The target is tRNA threonylcarbamoyladenosine biosynthesis protein TsaE from Candidatus Adlerbacteria.

Target sequence: MRVRRQELPEFVGNVMSMLAIRPRKNVATVIGLHGELGAGKTTFVQEVAKKLGVGEKVQSPTYVLIKKYQIPTQGDALAPRLSKASPFSELVHIDAYRLNSAGEFAALRIGEIFGDSANLIFIEWPERVSAALPAPDLVIKFSSEGAGESERFIEIEK

Starting minibinder: MTEEEKREFIEKALEFLRERGYPTEELELPLLSPPDSDDDNYPVAVSEEDDYIAVIFVYRAGKNALYAYIVRYDKKTKKFKIPPPPPQ

In silico complex, binder last:
């Protein structure tokens, strides 16, 4: 599907709606982001963070493998539920670009993040570590080949 | 790979980073004390692959970010290398 930069917020909103109607799980929700460098993967995560009300600006992790962002999902009994807060309390952004194997990923001993149902996890370059990942809930493929300067091809697979 | 072999590769990888001006001061303390357990407090991981050995220095920046310096020893060339940063 061809997506212009100005259409990205609506596209992301549709993806988030698809996730919201899924049966609840006792484990994290994992989204694999595939595509060449510069194909829009990090920009997609930035838009997700924006939709979720994350206050911290999402940046491409140059030397950072994992960055965690708090999602404002805390309603109390007195607060109105007008935000329609997601079931997630933490956005986890993983960039596997620098990793060469599932063994390297496993050696980091961070696997507990996949067992926490409050985690929404986006992993860029998941193919580099695929044997160390759970089956993804969604796979999203990004391409800039044949697209205009402000456009990307974005495809949801699963 | 034995624990002594792992320690040897860790020390060599740390020296490789130091020679190239990487900030290694926060990484050196774990190398002075071998781990007593497999818990998450050990900041260095060693992954032996078919054609290389990876030494991964895990570094926390605050509560929400993990950095890793990944140093790989190529078994054929017998040279250490680090991956380049991703292009912007």
């Amino acid at each position: 599907m061809r997506v212009r930069r100005q259409e990205l917020p609506e596209f992301v909103g549709n993806v988030m709606s698809m996730l919201a109607i899924r049966p609840r799980k006792n484990v994290a929700t994992v989204i694999g982001l595939h595509g060449e460098l510069g194909a829009g993967k990090t920009t997609f995560v930035q838009e997700v963070a924006k939709k979720l009300g994350v206050g911290e600006k999402v940046q491409s992790p140059t030397y950072v493998l994992i960055k965690k962002y708090q999602i404002p999902t805390q309603g109390d009994a007195l607060a109105p539920r007008l935000s329609k807060a997601s079931p997630f309390s933490e956005l986890v952004h993983i960039d596997a670009y620098r990793l060469n194997s599932a063994g390297e990923f496993a050696a980091l001993r961070i696997g507990e993040i996949f067992g926490d149902s409050a985690n929404l996890i986006f992993i860029e370059w998941p193919e580099r570590v695929s044997a160390a990942l759970p089956a993804p809930d969604l796979v999203i493929k990004f391409s800039s080949e044949g697209a205009g300067e402000s456009e990307r091809f974005i495809e949801i697979e699963k | 790979m034995t624990e002594e072999e792992k320690r040897e590769f860790i020390e060599k990888a740390l020296e490789f980073l130091r020679e190239r001006g990487y900030p290694t001061e926060e990484l050196e303390l774990p190398l002075l004390s071998p781990p007593d357990s497999d818990d998450d407090n050990y900041p260095v991981a060693v992954s032996e692959e078919d054609d290389y050995i990876a030494v991964i220095f895990v570094y926390r920046a605050g509560k929400n970010a993990l950095y890793a310096y990944i140093v790989r020893y190529d078994k054929k060339t017998k040279k250490f290398k680090i991956p380049p940063p991703p292009p912007q």

All structures and binding outcomes here are computed predictions, not measurements.

## Trial 1: Arg72

Changing binder Arg72 to Leu greatly impairs predicted binding. From strand 3, arginine forms a salt bridge with target Glu104, hydrogen-bonds to the target's Arg98 backbone and rests against its Asn100. Leucine cannot supply those polar interactions, which may explain why no reliable binding arrangement emerges. The starting sequence remains the working design.

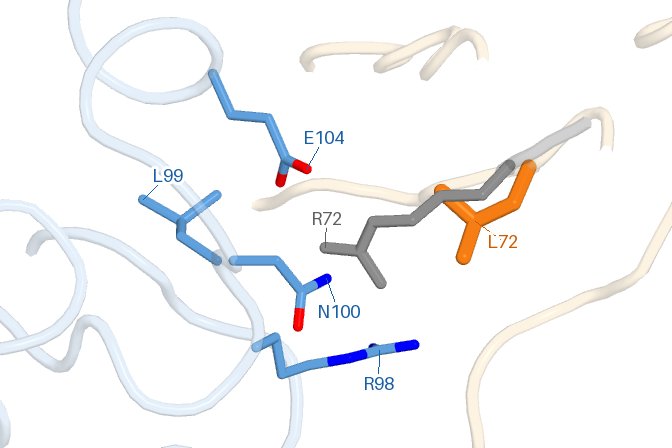
Arg72 to Leu, with the old side chain gray, the new one orange, and target Arg98, Asn100 and Glu104 blue. Throughout, dashed lines are the polar contacts of just the one model drawn; the discussion ignores those that don't recur across predictions.

## Trial 2: Glu49 and Ala68

The variant with Glu49 to Asp and Ala68 to Ile is predicted to perform on par with the working design, and is set aside. Ile68 gains packing against target Leu65 and Leu99 and a backbone hydrogen bond with target Tyr63. The shorter Asp49 loses the hydrogen bond to target Ser101, and binder Tyr52 leaves target Glu104. Gains and losses may cancel.

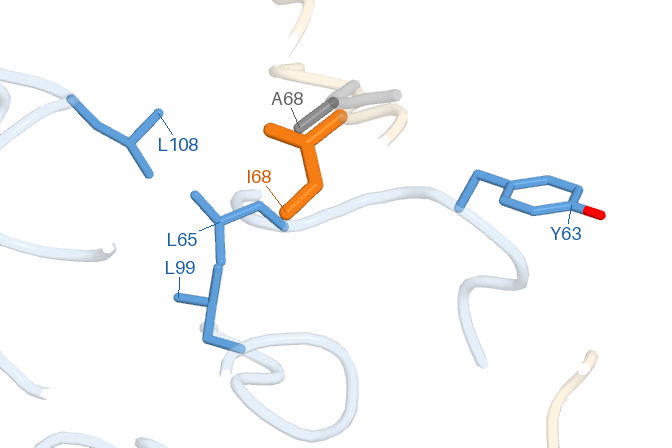
Ala68 to Ile beside target Tyr63, Leu65, Leu99 and Leu108.

## Trial 3: Ala54 and Ala65

The sequence containing Ala54 to Leu and Ala65 to Phe binds more loosely in the model and is dropped. These strand positions still touch target Glu104 and Lys67, respectively, but the binder shifts, and its Ala45, Ser47 and Glu49 lose their contacts. Added bulk may be responsible; new packing against target Tyr63 apparently does not compensate.

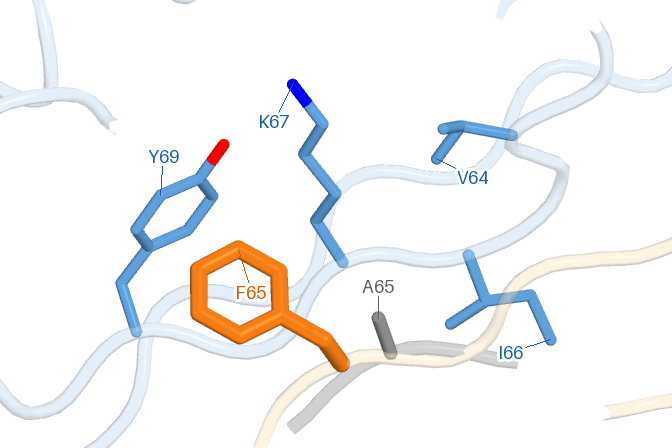
Ala65 to Phe near target Val64, Ile66 and Lys67.

## Trial 4: Ile56 and Tyr67

After Ile56 to Arg and Tyr67 to Ile, the binder is expected to bind far more loosely, so neither is kept. Ile56 lies against target Glu104 and Leu108, and Tyr67 against target Tyr63 and Val64. The variant cannot be placed reliably. A charge in a partly nonpolar site, the lost aromatic ring, or both could explain this.

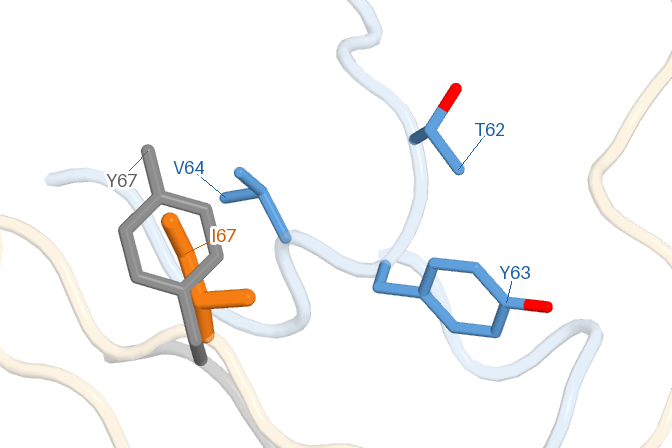
Tyr67 to Ile with target Thr62, Tyr63 and Val64.

## Trial 5: Tyr59 and Pro86

If the binder acquires Tyr59 to Phe and Pro86 to Arg, the complex is predicted to be more stable. Both enter the working design. Position 59 has no persistent target contact either way. Loop residue Pro86 rests on target Thr62, Tyr97 and Arg98; arginine keeps the Tyr97 contact and forms salt bridges with target Asp95 and Glu124. This charge pairing plausibly outweighs repulsion from nearby target Lys41, though the replacements are not tested separately.

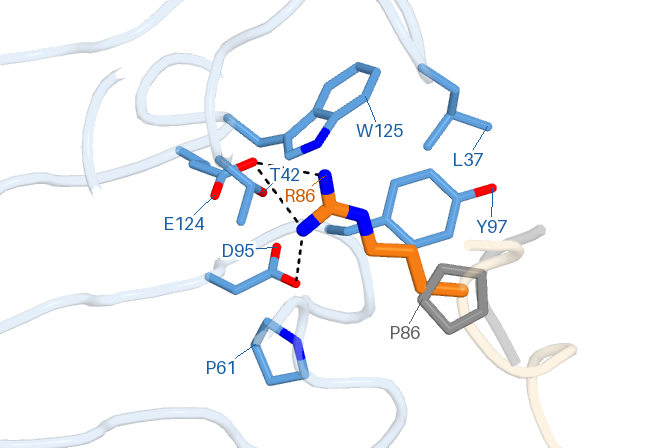
Pro86 to Arg among target Asp95, Tyr97, Glu124 and Trp125.

## Trial 6: Arg72

The model gives much weaker binding for Arg72 to Gln, so arginine stays. Glutamine hydrogen-bonds to target Glu104, but the salt bridge disappears, along with this position's contacts to target Arg98 and Asn100. Polarity alone seems a poor substitute for arginine's charge and reach.

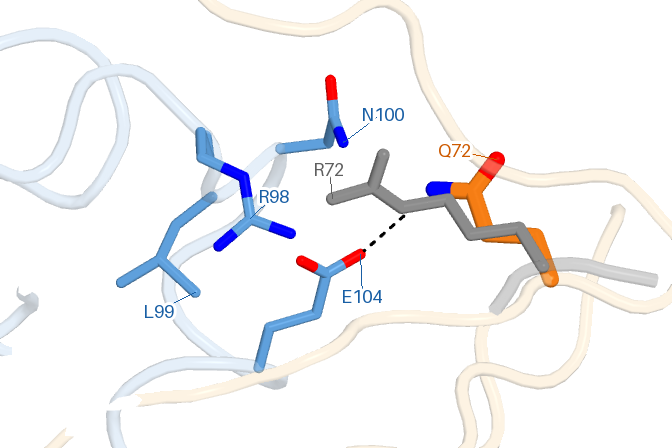
Arg72 to Gln facing target Arg98, Asn100 and Glu104.

## Trial 7: Leu66 and Ala68

Against the target, the variant with Leu66 to Val and Ala68 to Tyr roughly matches the working design in predicted binding, and is not adopted. Backbone pairing with the target strand survives, while position 66 trades target Leu65 for Ile66. Tyr68 spreads over more target surface, including Val64 and Leu99, but its backbone hydrogen bond to target Arg98 is lost, as is binder Ile70's packing there. Those losses may offset the broader contact.

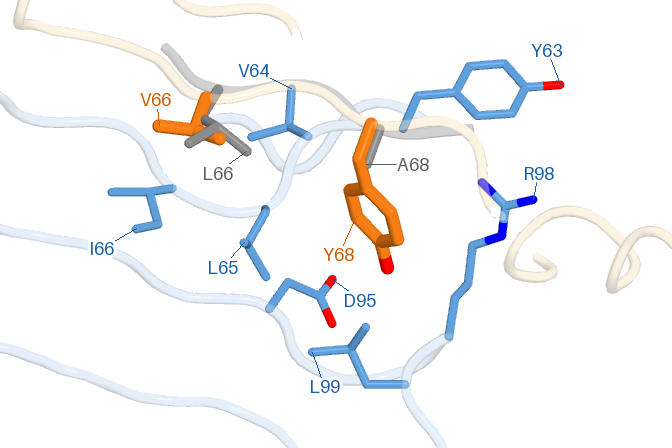
Leu66 to Val and Ala68 to Tyr along target Tyr63, Leu65, Ile66 and Arg98.

## Trial 8: Val58

The sequence containing Val58 to Leu is computed to bind more tightly and becomes the working design. On strand 2, valine only grazes target Leu108, whereas the longer leucine settles against it. Binder Leu66 also moves its packing from target Leu65 to Ile66. The gain from this lone replacement probably reflects a better-filled hydrophobic gap.

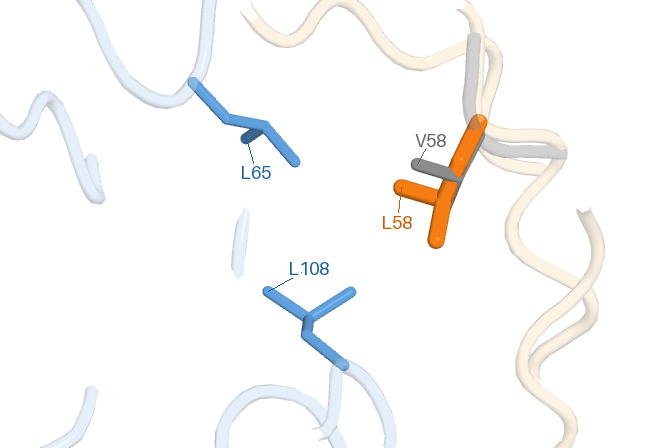
Val58 to Leu beside target Leu65 and Leu108.

## Trial 9: Arg72

After Arg72 to Tyr, predicted binding is far looser, and the replacement is discarded. Tyrosine keeps the hydrogen bond to the target's Arg98 backbone and also bonds to its Asn100 and Glu104, but cannot form the salt bridge. Binder Ala68 and Arg86 lose contacts too. Even a well-connected neutral residue falls short, suggesting that the positive charge matters.

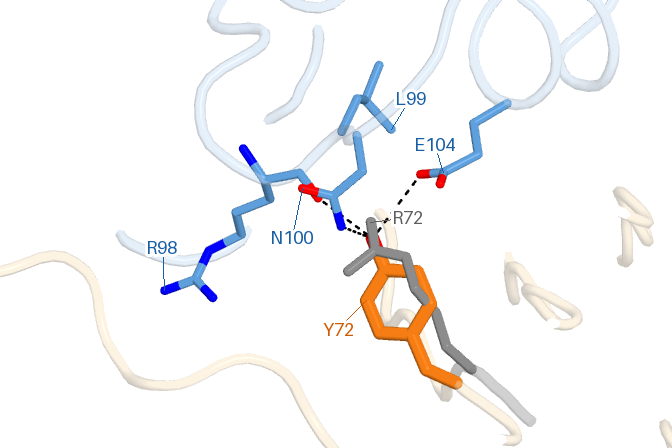
Arg72 to Tyr with target Arg98, Asn100 and Glu104.

## Trial 10: Ala68 and Ile70

Assuming the binder takes on Ala68 to Glu and Ile70 to His, the modelled complex is much less stable. Neither is carried forward. Glu68 gains a salt bridge with target Arg98 but loses the backbone hydrogen bond to it and the contact with target Leu65. His70 exchanges packing on target Arg98 for a bond to its backbone and contact with target Leu99. Removing these polar groups from water may cost more than their new bonds repay.

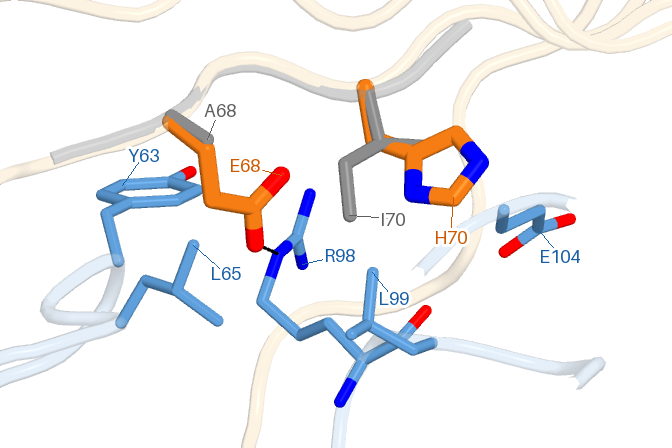
Ala68 to Glu and Ile70 to His near target Leu65, Arg98 and Leu99.

## Trial 11: Ala65 and Leu66

For Ala65 to Met with Leu66 to Phe, the model shows impaired binding, and the working design stands. Met65 keeps target Lys67 and adds target Val64, while Phe66 preserves the backbone pairing and the contact with target Ile66. The contacts do not explain the decline.

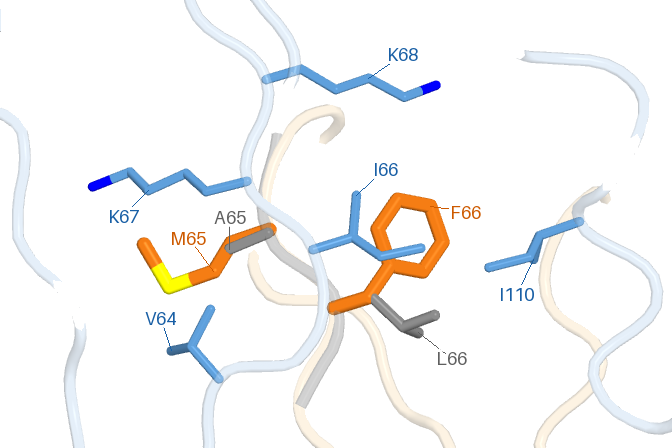
Ala65 to Met and Leu66 to Phe along target Val64, Ile66, Lys67 and Ile110.

## Trial 12: Ala61 and Ala68

The variant with Ala61 to Pro and Ala68 to Leu is predicted to outperform the working design and takes its place. Leu68 retains alanine's backbone hydrogen bonds and its contact with target Leu65, while extending to target Leu108. Binder Leu66 now reaches target Ile110. Fuller hydrophobic packing is a plausible cause, although Pro61, which like alanine makes no lasting target contact, might help by stiffening its loop.

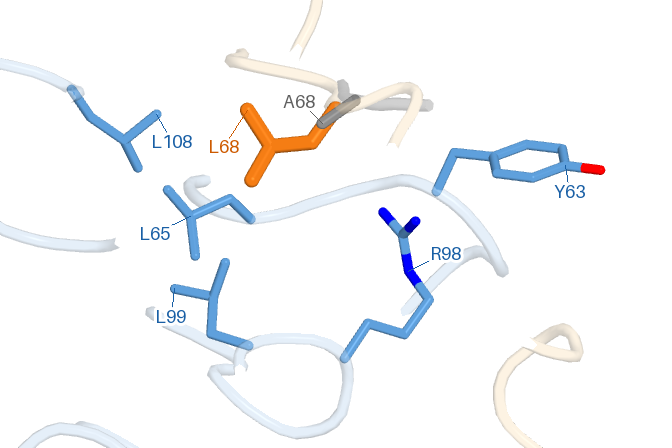
Ala68 to Leu among target Tyr63, Leu65, Arg98 and Leu108.

## Trial 13: Leu66 and Arg86

The sequence containing Leu66 to Met and Arg86 to Ser is expected to bind more loosely and is not kept. Met66 reproduces leucine's contacts. Ser86 hydrogen-bonds to target Asp95, but gives up the salt bridges to target Asp95 and Glu124 and the packing on target Tyr97. That points to position 86, without clearing methionine.

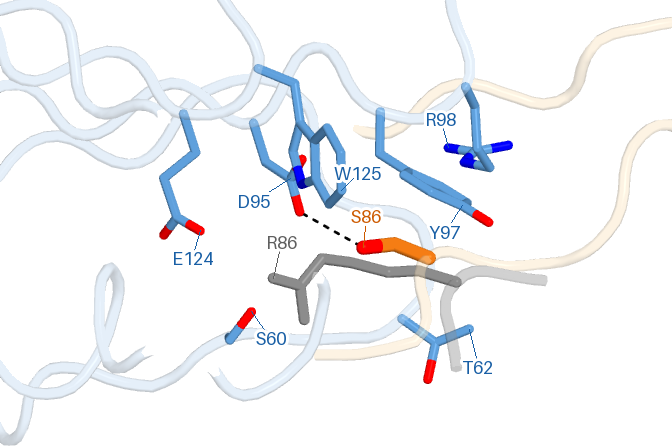
Arg86 to Ser near target Asp95, Tyr97 and Glu124.

## Trial 14: Glu11 and Pro35

After Glu11 to Ala and Pro35 to Lys, the binder is predicted to bind about as before, and neither is retained. Position 11 in helix 1 and position 35 in a loop have no sustained target contact before or after, which fits the result.

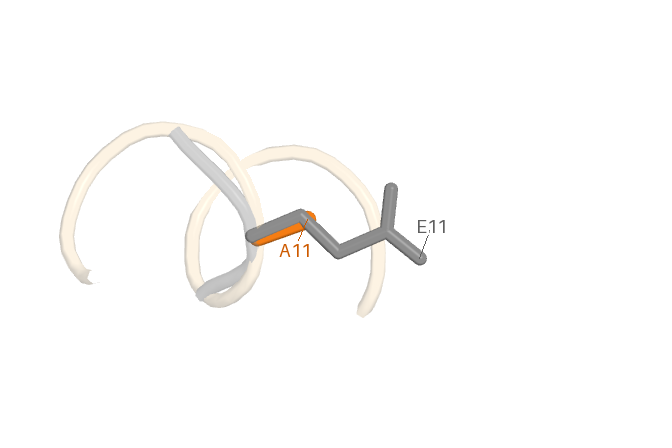
Glu11 to Ala, with no target residue close enough to draw.

## Trial 15: Tyr42 and Ser47

If the binder acquires Tyr42 to Pro and Ser47 to Tyr, the computed complex is about as stable, so the working design is unchanged. Pro42 gains contact with target Arg109. On strand 1, Tyr47 covers target Gly103, Glu104 and Ala107 but forfeits serine's hydrogen bond to the Gly103 backbone. Binder Glu49 also releases target Ser101. Added packing may merely balance the lost bonds.

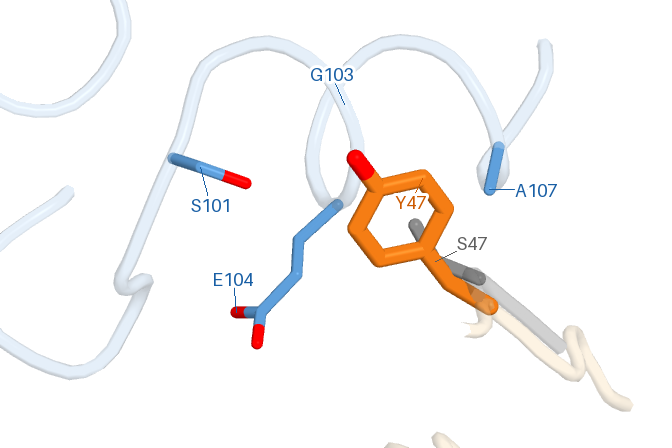
Ser47 to Tyr beside target Ser101, Gly103, Glu104 and Ala107.

## Trial 16: Ala65

Modelling Ala65 to Glu gives essentially unaltered binding, and alanine stays. Glutamate keeps the contact with target Lys67 and adds a salt bridge to it. The pairing may be worth little more than the interactions with water that it displaces.

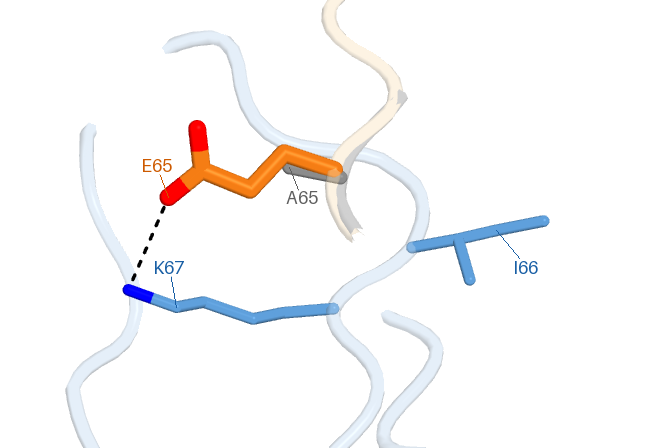
Ala65 to Glu next to target Ile66 and Lys67.

## The resulting design

The best design comes from trial 12 and carries Val58 to Leu, Tyr59 to Phe, Ala61 to Pro, Ala68 to Leu and Pro86 to Arg. Its interface is confidently modelled, and its predicted binding is far better than at the start.

Final sequence: MTEEEKREFIEKALEFLRERGYPTEELELPLLSPPDSDDDNYPVAVSEEDDYIAVIFLFRPGKNALYLYIVRYDKKTKKFKIPPPRPQ

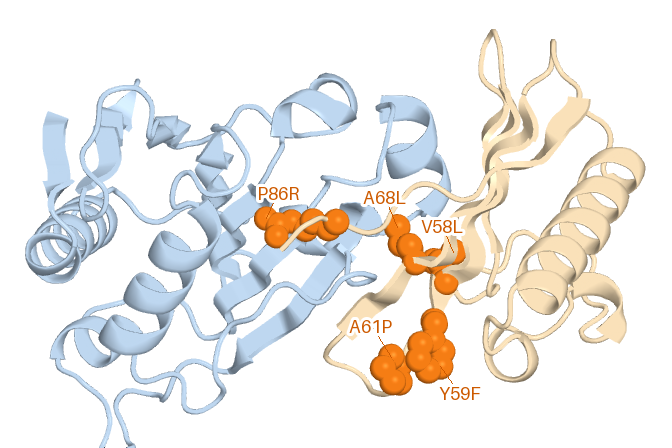
The final complex, with the target pale blue, the binder pale orange and side chains that differ from the start as orange spheres.

## What the predictions favor

The predictions favor a binder whose positions 64, 66 and 68 pair backbone to backbone with the target stretch from Tyr63 to Lys68. Alongside, aliphatic side chains suit target Leu65, Ile66, Leu108 and Ile110. Binder Ile56, Leu58, Leu66 and Leu68 cover this patch, with Leu58 the only gain shown in isolation. Binder Tyr67 and Tyr69 add aromatic contact with target Tyr63.

Arginine is favored opposite the target's acidic sites. Binder Arg72, facing target Glu104, has the firmest support, since leucine, glutamine and tyrosine each sharply weaken predicted binding. Binder Arg86, facing target Asp95 and Glu124, is supported only by paired replacements.

The models argue against removing either arginine. More tentatively, because these replacements come in pairs, they disfavor polar residues at binder 68 and 70, arginine at 56 with loss of the ring at 67, and extra nonpolar bulk at 65 together with 54 or 66. An added contact or salt bridge does not by itself ensure tighter predicted binding.